Engineer: The target is SWIM-type zinc finger 7 associated protein 1, from Percomorphaceae.

Target sequence: MADILTLVFKTFTSQTGGRKELTVAPPSPPTCSTLVVGDTGISRSVLLLAAVTAASELGMRVVFFTQTQIQSLPLCLQKRVPSLSPESLKKIKFSYPRTVGELLQQVAGLHESANTSPTPPSLIVVDGLEGYLCGPGAGGLGGFHPGEQSCAAHLSALLCDTAAFLTQLLRRCSPSSAPCRVIASFRSAVDTGEASATDSALDVLDRYFRVRCTLDRDGSYEAAAAGLQEVWHIYLSGTGIAEASSTKDCEDRPAVAPEWKLLISPDGLMEFELV

Starting minibinder sequence: GDEAKEAYRRIISLIFEILDIIGDNNEELREFLEELEENPDNASQFSFYFRWFYNLLKKLVKNRVKDEDKKKKLESLIEILKELMEEFYEILRR

Backbone model:
Amino acid sequence: MADILTLVFKTFTSQTGGRKELTVAPPSPPTCSTLVVGDTGISRSVLLLAAVTAASELGMRVVFFTQTQIQSLPLCLQKRVPSLSPESLKKIKFSYPRTVGELLQQVAGLHESANTSPTPPSLIVVDGLEGYLCGPGAGGLGGFHPGEQSCAAHLSALLCDTAAFLTQLLRRCSPSSAPCRVIASFRSAVDTGEASATDSALDVLDRYFRVRCTLDRDGSYEAAAAGLQEVWHIYLSGTGIAEASSTKDCEDRPAVAPEWKLLISPDGLMEFELV
Amino acid sequence: GDEAKEAYRRIISLIFEILDIIGDNNEELREFLEELEENPDNASQFSFYFRWFYNLLKKLVKNRVKDEDKKKKLESLIEILKELMEEFYEILRR
Repeated sequence: MADILTLVFKTFTSQTGGRKELTVAPPSPPTCSTLVVGDTGISRSVLLLAAVTAASELGMRVVFFTQTQIQSLPLCLQKRVPSLSPESLKKIKFSYPRTVGELLQQVAGLHESANTSPTPPSLIVVDGLEGYLCGPGAGGLGGFHPGEQSCAAHLSALLCDTAAFLTQLLRRCSPSSAPCRVIASFRSAVDTGEASATDSALDVLDRYFRVRCTLDRDGSYEAAAAGLQEVWHIYLSGTGIAEASSTKDCEDRPAVAPEWKLLISPDGLMEFELV
Repeated sequence: GDEAKEAYRRIISLIFEILDIIGDNNEELREFLEELEENPDNASQFSFYFRWFYNLLKKLVKNRVKDEDKKKKLESLIEILKELMEEFYEILRR
């Protein structure tokens, strides 16, 4: 099973041919949980691309959790709308829990709702963990509080346990099924000025999410001089990458995954390039 | 509440009207709209689908409608659809 984010990057690439991607096998992590860390808006767009790509290309049933209604589609997705069937769109169920408590209830409820569908969900998406974990109760001024750390661990553990349960159901229907995957996003500290609080939340999340996808804006002079487009670097890292990479038996070397760039045109078009 | 359900029903009705004027015979699409029409209590779950329909209708009008008078009418209806969707979203935020 190809990694969903890598499939998104290949699907929405500006590069013709893509021969370099054919020589690099995507990792197959044992626990399919990924945390996207970056700008809130860009991360949301990436999660939407992942949900639609999983449903339309891989036939996956998706549950998408977010606090905010979907008001617009990324331009690259708008261009593909005529190729998306109602059958594919029905595979994506959106829910809008407002609080971490509501989110916990709905994630736990997936155990029961799996009996009312011909197939269980095989992708869980959570957009904007920062809104659930660092919301109005934190005051927006404080760092990571003990209660918030407990909520982050509880939510992450529940997501992992629920994905494991759904994997068992998927394999009862088809023993060769890929495991249920979890993709979530968390806002980077760059724009908050509270780097230590954000680092503490990420430390908790990194214990549960085995793959991290980092979106870093390229602020270099060369990127600015490349014209009007924005350039973002995409890094895949974490213990899930190290375990999937088998080119060397040496544990002291970090896993090498292909690096990607995200290019955003002035009109908002998102395109991906393999570095 | 009742305000959200009324906005929801107006959006679905307008989408049907636009499809009828275009002359689209896609049975799967119409069955999906009928499913949405029958489930107004779940209205908040469907805002993504309305955004998808909006973009689909714009593409269909641009690519399949040749008559300029008909095209202008459809573009006006699509603008009304956009306004109804924005109203619906505001109601859901309350």

Analyst: All structures and outcomes here are computed rather than measured, with each effect judged by comparing predicted interfaces.

Engineer: What does F48->L, in helix 3 of the binder, do?

Analyst: It ranks lower than the starting sequence. F48 rests against the target's I70, L73, L89 and F94. Leucine loses L89 and picks up Q71 and S72, while the binder shifts and its E28 leaves the target's P86 and E87. The larger ring probably fills this hydrophobic patch better.

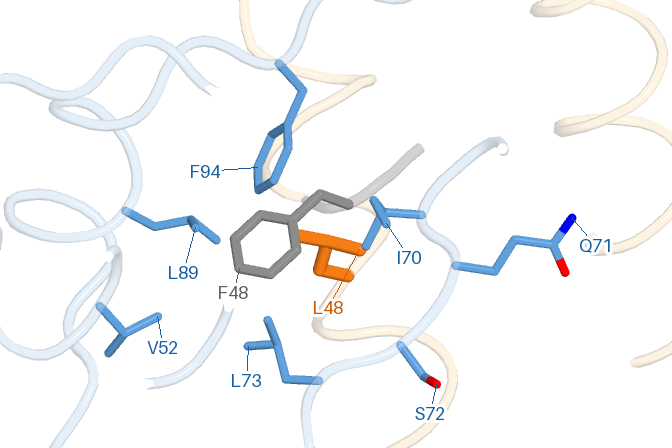
F48->L near target residues I70, L73, L89 and F94, with the old side chain gray, the new one orange and the target's residues blue. The close-ups each come from a single predicted structure, whose polar contacts are dashed; the discussion ignores those that don't recur across predictions.

Engineer: How about E35->P, in helix 2?

Analyst: That variant ranks far lower. E35 forms a salt bridge with the target's K90, and with proline the binder can no longer be placed reliably. Proline removes the charge and tends to break helices, so either effect could be responsible.

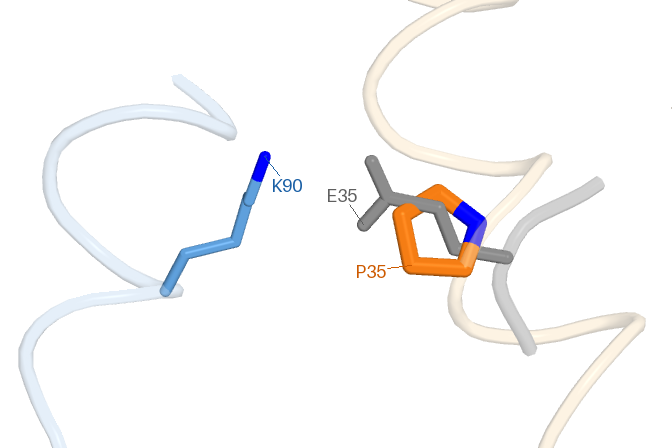
E35->P beside the target's K90.

Engineer: And K59->Y, in helix 3?

Analyst: It ranks higher and becomes the parent sequence. Lysine touches the target's K79 and P82, whereas tyrosine touches only P82. An aromatic ring often sits well against proline, and removing a positive charge near K79 may also help.

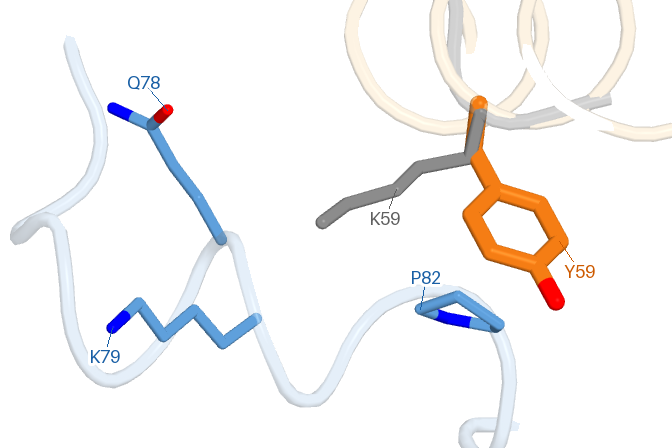
K59->Y with target residues Q78, K79 and P82.

Engineer: With Y59 in place, what comes of R51->S, in the same helix?

Analyst: The ranking is about level, so R51 stays. Serine keeps arginine's hydrogen bond to the target's Q71 backbone and its contact with L73, but stops packing against Q71 and S72. Elsewhere, hydrogen bonds form to the target's I70 and F94 and disappear at I92 and R98, so gains and losses may cancel.

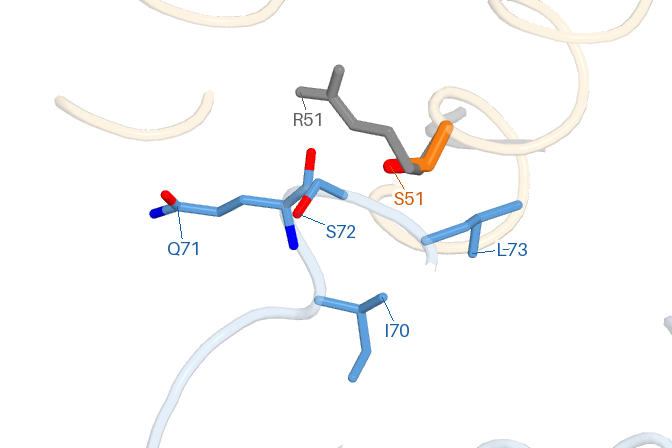
R51->S alongside target residues I70, Q71, S72 and L73.

Engineer: What about R51->L?

Analyst: This one ranks higher, and L51 joins Y59 in the parent sequence. Leucine gives up the hydrogen bond to the target's Q71, but lies against Q71, S72 and L73 and also reaches I70. A nonpolar side chain plausibly suits I70 and L73 better than a charged or small polar one. The binder's S44 also gains a hydrogen bond to the target's Q69, while its S47 loses one to Y96.

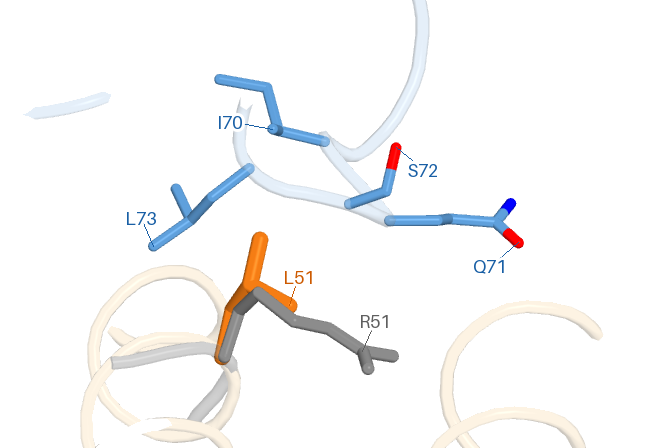
R51->L next to the target's I70, Q71, S72 and L73.

Engineer: How does F48->D fare in that background?

Analyst: It ranks far lower. Aspartate hydrogen-bonds to the target's Q69 and Y96 and still touches F94, but loses the ring's contacts with I70 and L73. The new bonds apparently cannot repay the lost packing and the cost of a charge beside a hydrophobic patch.

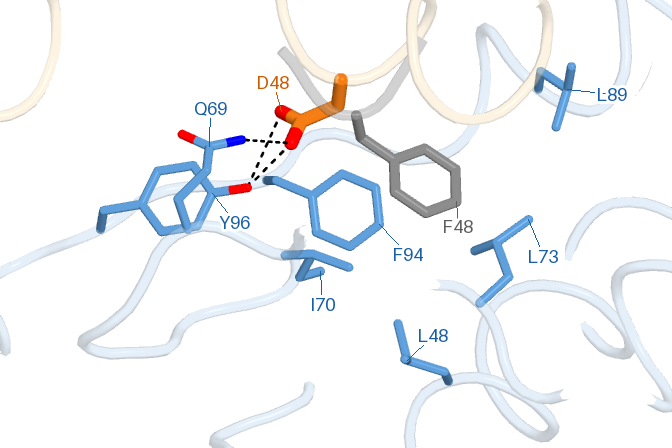
F48->D among target residues Q69, I70, L73, F94 and Y96.

Engineer: What happens with L29->D, in helix 2?

Analyst: The ranking hardly moves, and L29 stays. Both side chains only graze the target's P86, which may be why such a different chemistry matters so little.

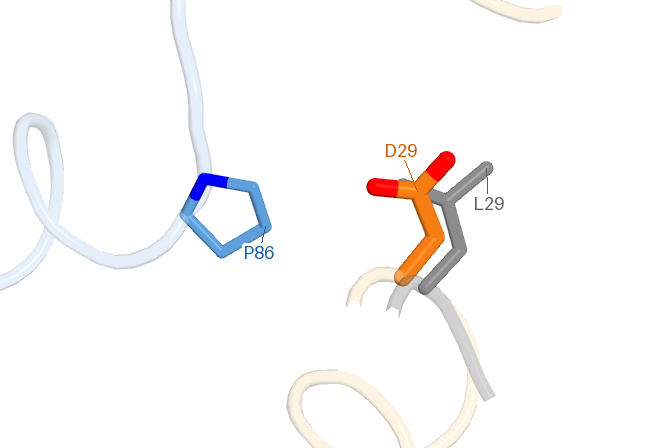
L29->D near the target's P86.

Engineer: And Q45->E, in helix 3?

Analyst: It ranks about the same and is not kept. Glutamine brushes the target's K93 and F94, while glutamate settles against K93. Opposite charges might be expected to help, but the contact is modelled as packing, without a salt bridge.

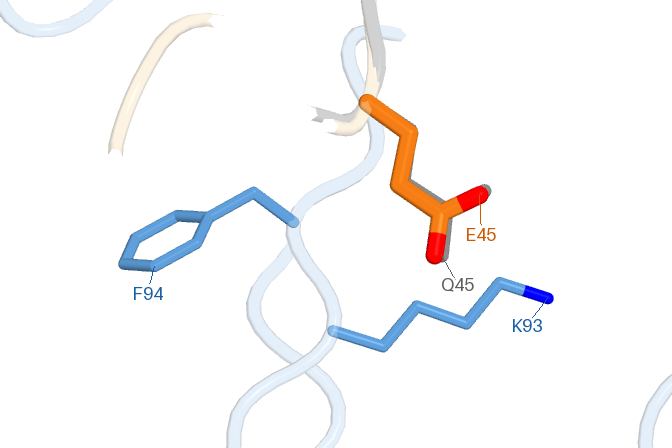
Q45->E with the target's K93 and F94.

Engineer: Where does L51->I land?

Analyst: Roughly level with the parent sequence, which keeps leucine. Isoleucine meets the same target stretch, I70 through L73. That suggests size and nonpolar character matter more here than where the side chain branches.

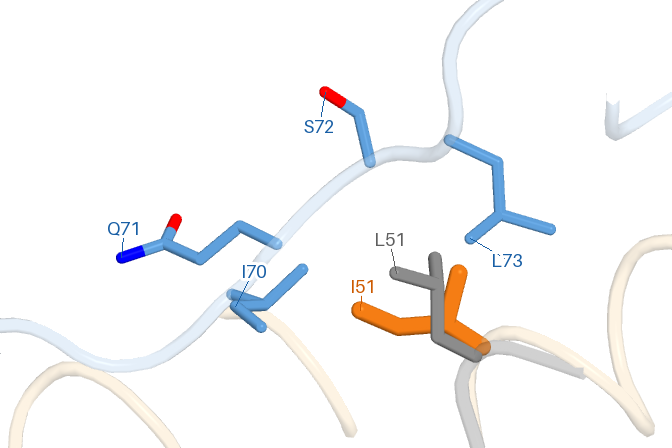
L51->I beside target residues I70 through L73.

Engineer: And L51->F?

Analyst: That ranks far lower. Phenylalanine keeps the target's I70, Q71 and S72 but loses L73, and the binder's helix 4 loses backbone hydrogen bonds from L92 and R93 to the target's R98. The ring may be too bulky to sit where leucine does, so being hydrophobic seems insufficient.

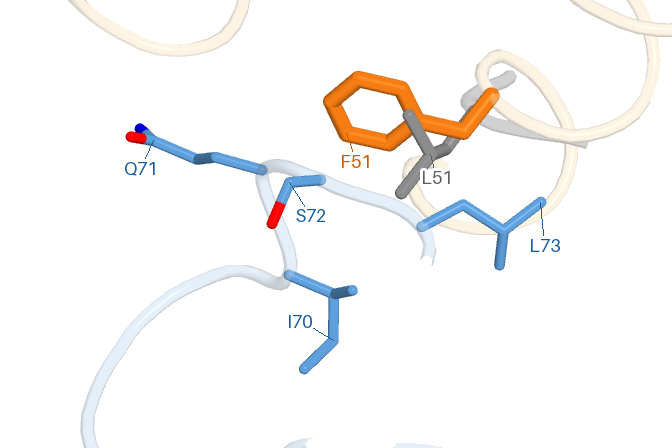
L51->F with the target's I70, Q71, S72 and L73.

Engineer: What does the substitution L92->E do in helix 4?

Analyst: The variant ranks lower. L92 leans on the target's Q69, and its backbone hydrogen-bonds to R98. Glutamate makes only glancing contact with either, despite the arginine's opposite charge, and the binder's F48 loses the target's I70. Leucine's packing probably helps seat this part of the binder.

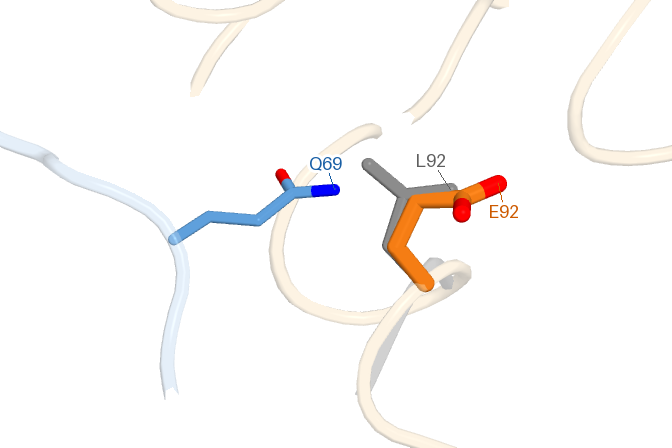
L92->E next to the target's Q69.

Engineer: How does N55->T, in helix 3, compare?

Analyst: Its rank is essentially unchanged, so N55 remains. Both residues lie against the target's Q78 and V81, and either small polar side chain appears adequate.

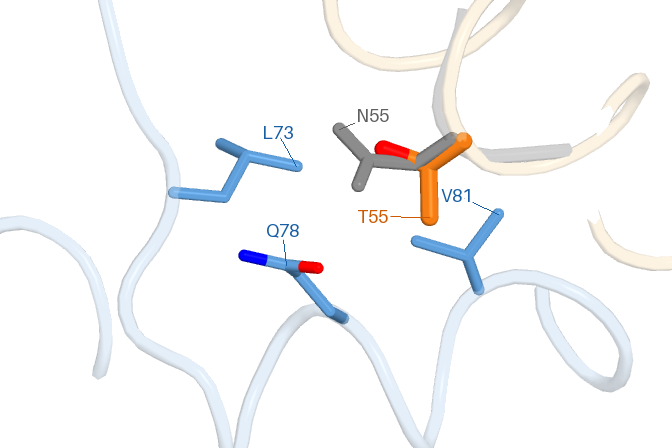
N55->T near target residues L73, Q78 and V81.

Engineer: What about F32->Q, in helix 2?

Analyst: It ranks lower. Glutamine touches the target's P86 and K90, just as phenylalanine does, so those contacts alone don't explain the drop. The ring may cover the proline and the lysine's hydrocarbon stem better. Elsewhere, the binder's Y49 moves its hydrogen bond from the backbone of the target's I92 to that of L89.

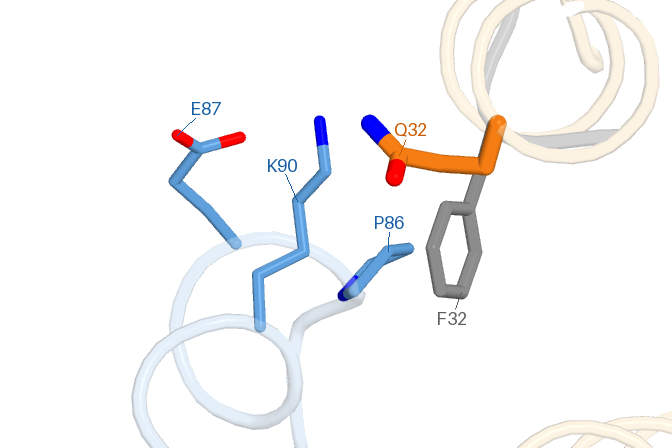
F32->Q with target residues P86, E87 and K90.

Engineer: And R93->E, in helix 4?

Analyst: The two rank about equally, and R93 stays. Its backbone hydrogen bond to the target's R98 gives way to glutamate's contacts with T68 and Q69, including a hydrogen bond to the Q69 backbone. This looks like an even trade.

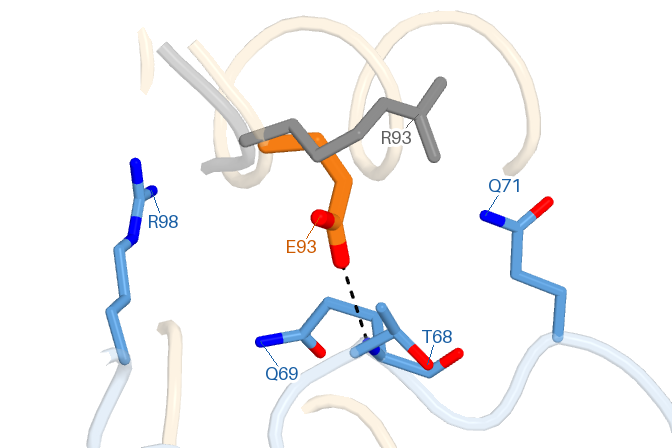
R93->E among the target's T68, Q69, Q71 and R98.

Engineer: What is the effect of F32->A?

Analyst: Alanine ranks lower than the parent sequence. It still touches the target's P86 but no longer reaches K90, and the binder's S44 and L92 lose hydrogen bonds to the target's Q69 and R98, respectively. Together with the glutamine result, this suggests a preference for a large nonpolar surface here.

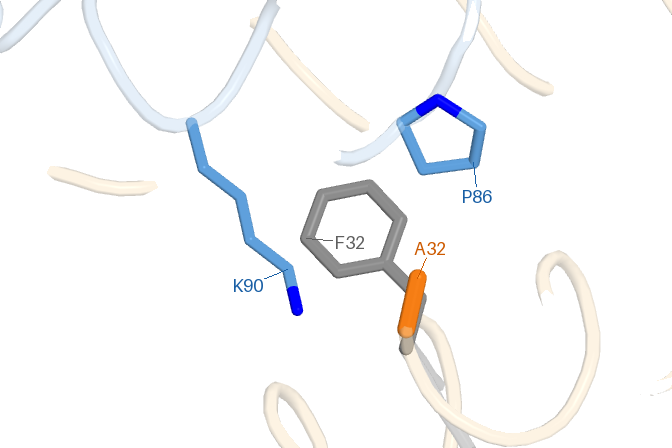
F32->A beside the target's P86 and K90.

Engineer: How does L29->Q do?

Analyst: There is no appreciable change in rank, and it is not carried forward. Like leucine and aspartate, glutamine only skims the target's P86, so this position seems to contribute little to the interface.

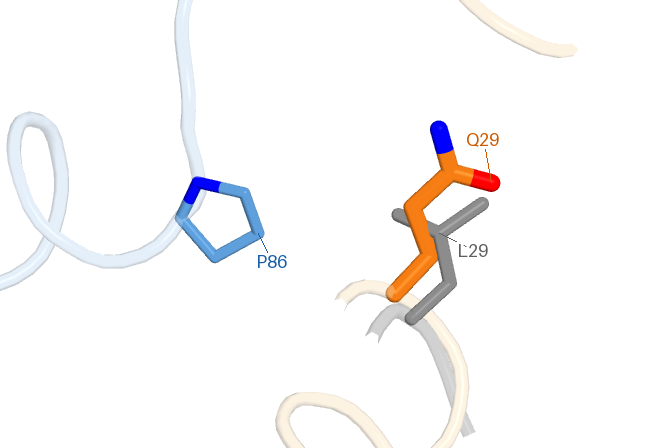
L29->Q alongside the target's P86.

Engineer: And L51->G?

Analyst: It ranks far lower. Without a side chain, the position loses the target's I70 and L73 and scarcely meets Q71 and S72. The binder's W52 picks up L73, evidently without making up the difference. Glycine may also loosen helix 3, adding to the cost of the lost packing.

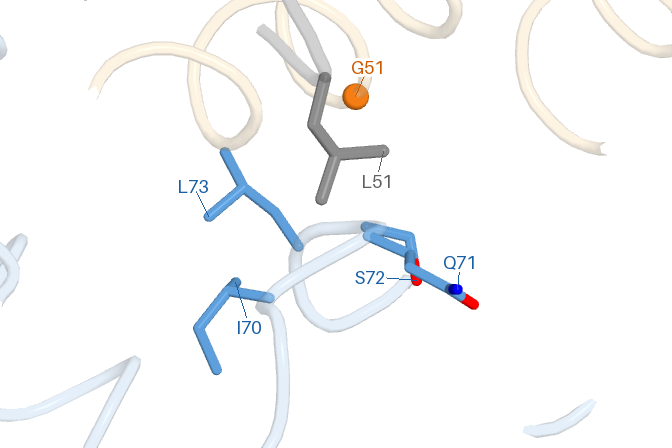
L51->G near target residues I70 through L73.

Engineer: Which sequence comes out best overall?

Analyst: The one carrying K59->Y and R51->L. It ranks far higher than the start, and its interface is predicted with confidence.

Final sequence: GDEAKEAYRRIISLIFEILDIIGDNNEELREFLEELEENPDNASQFSFYFLWFYNLLKYLVKNRVKDEDKKKKLESLIEILKELMEEFYEILRR

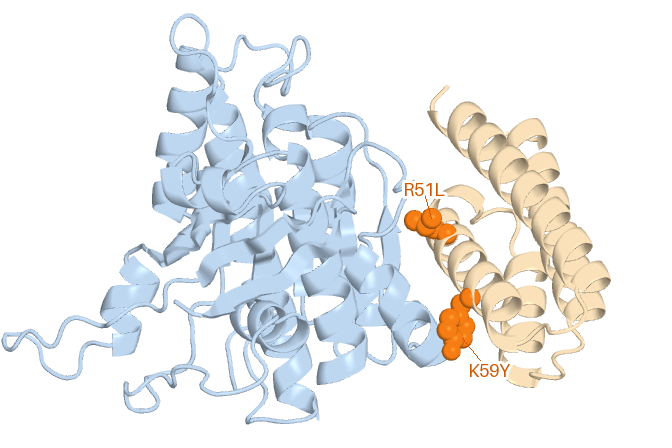
The whole final complex, with the target pale blue, the binder pale orange and the substituted side chains L51 and Y59 as orange spheres.

Engineer: So what does this target want from a binder?

Analyst: The predictions favor a largely hydrophobic face on helix 3. Binder position 48 does best with phenylalanine against the target's I70, L73 and F94. Position 51 suits a medium aliphatic residue, leucine or isoleucine, along I70 through L73, and position 59 prefers tyrosine to lysine beside P82. The binder's Y49, W52 and L56 extend that face over the target's V81, P86 and L89, and its S44 and S47 hydrogen-bond to Q69, though no variant tests these residues.

On the flanking helices, the predictions favor keeping the binder's F32 against the target's P86 and K90, its E35 paired with K90, and its L92 against Q69. Binder positions 29, 45, 55 and 93 tolerate the substitutions tried without gaining from them. The changes to avoid most are aspartate at 48, phenylalanine or glycine at 51, and proline at 35. Leucine at 48, glutamine or alanine at 32, and glutamate at 92 also count against the predicted interface.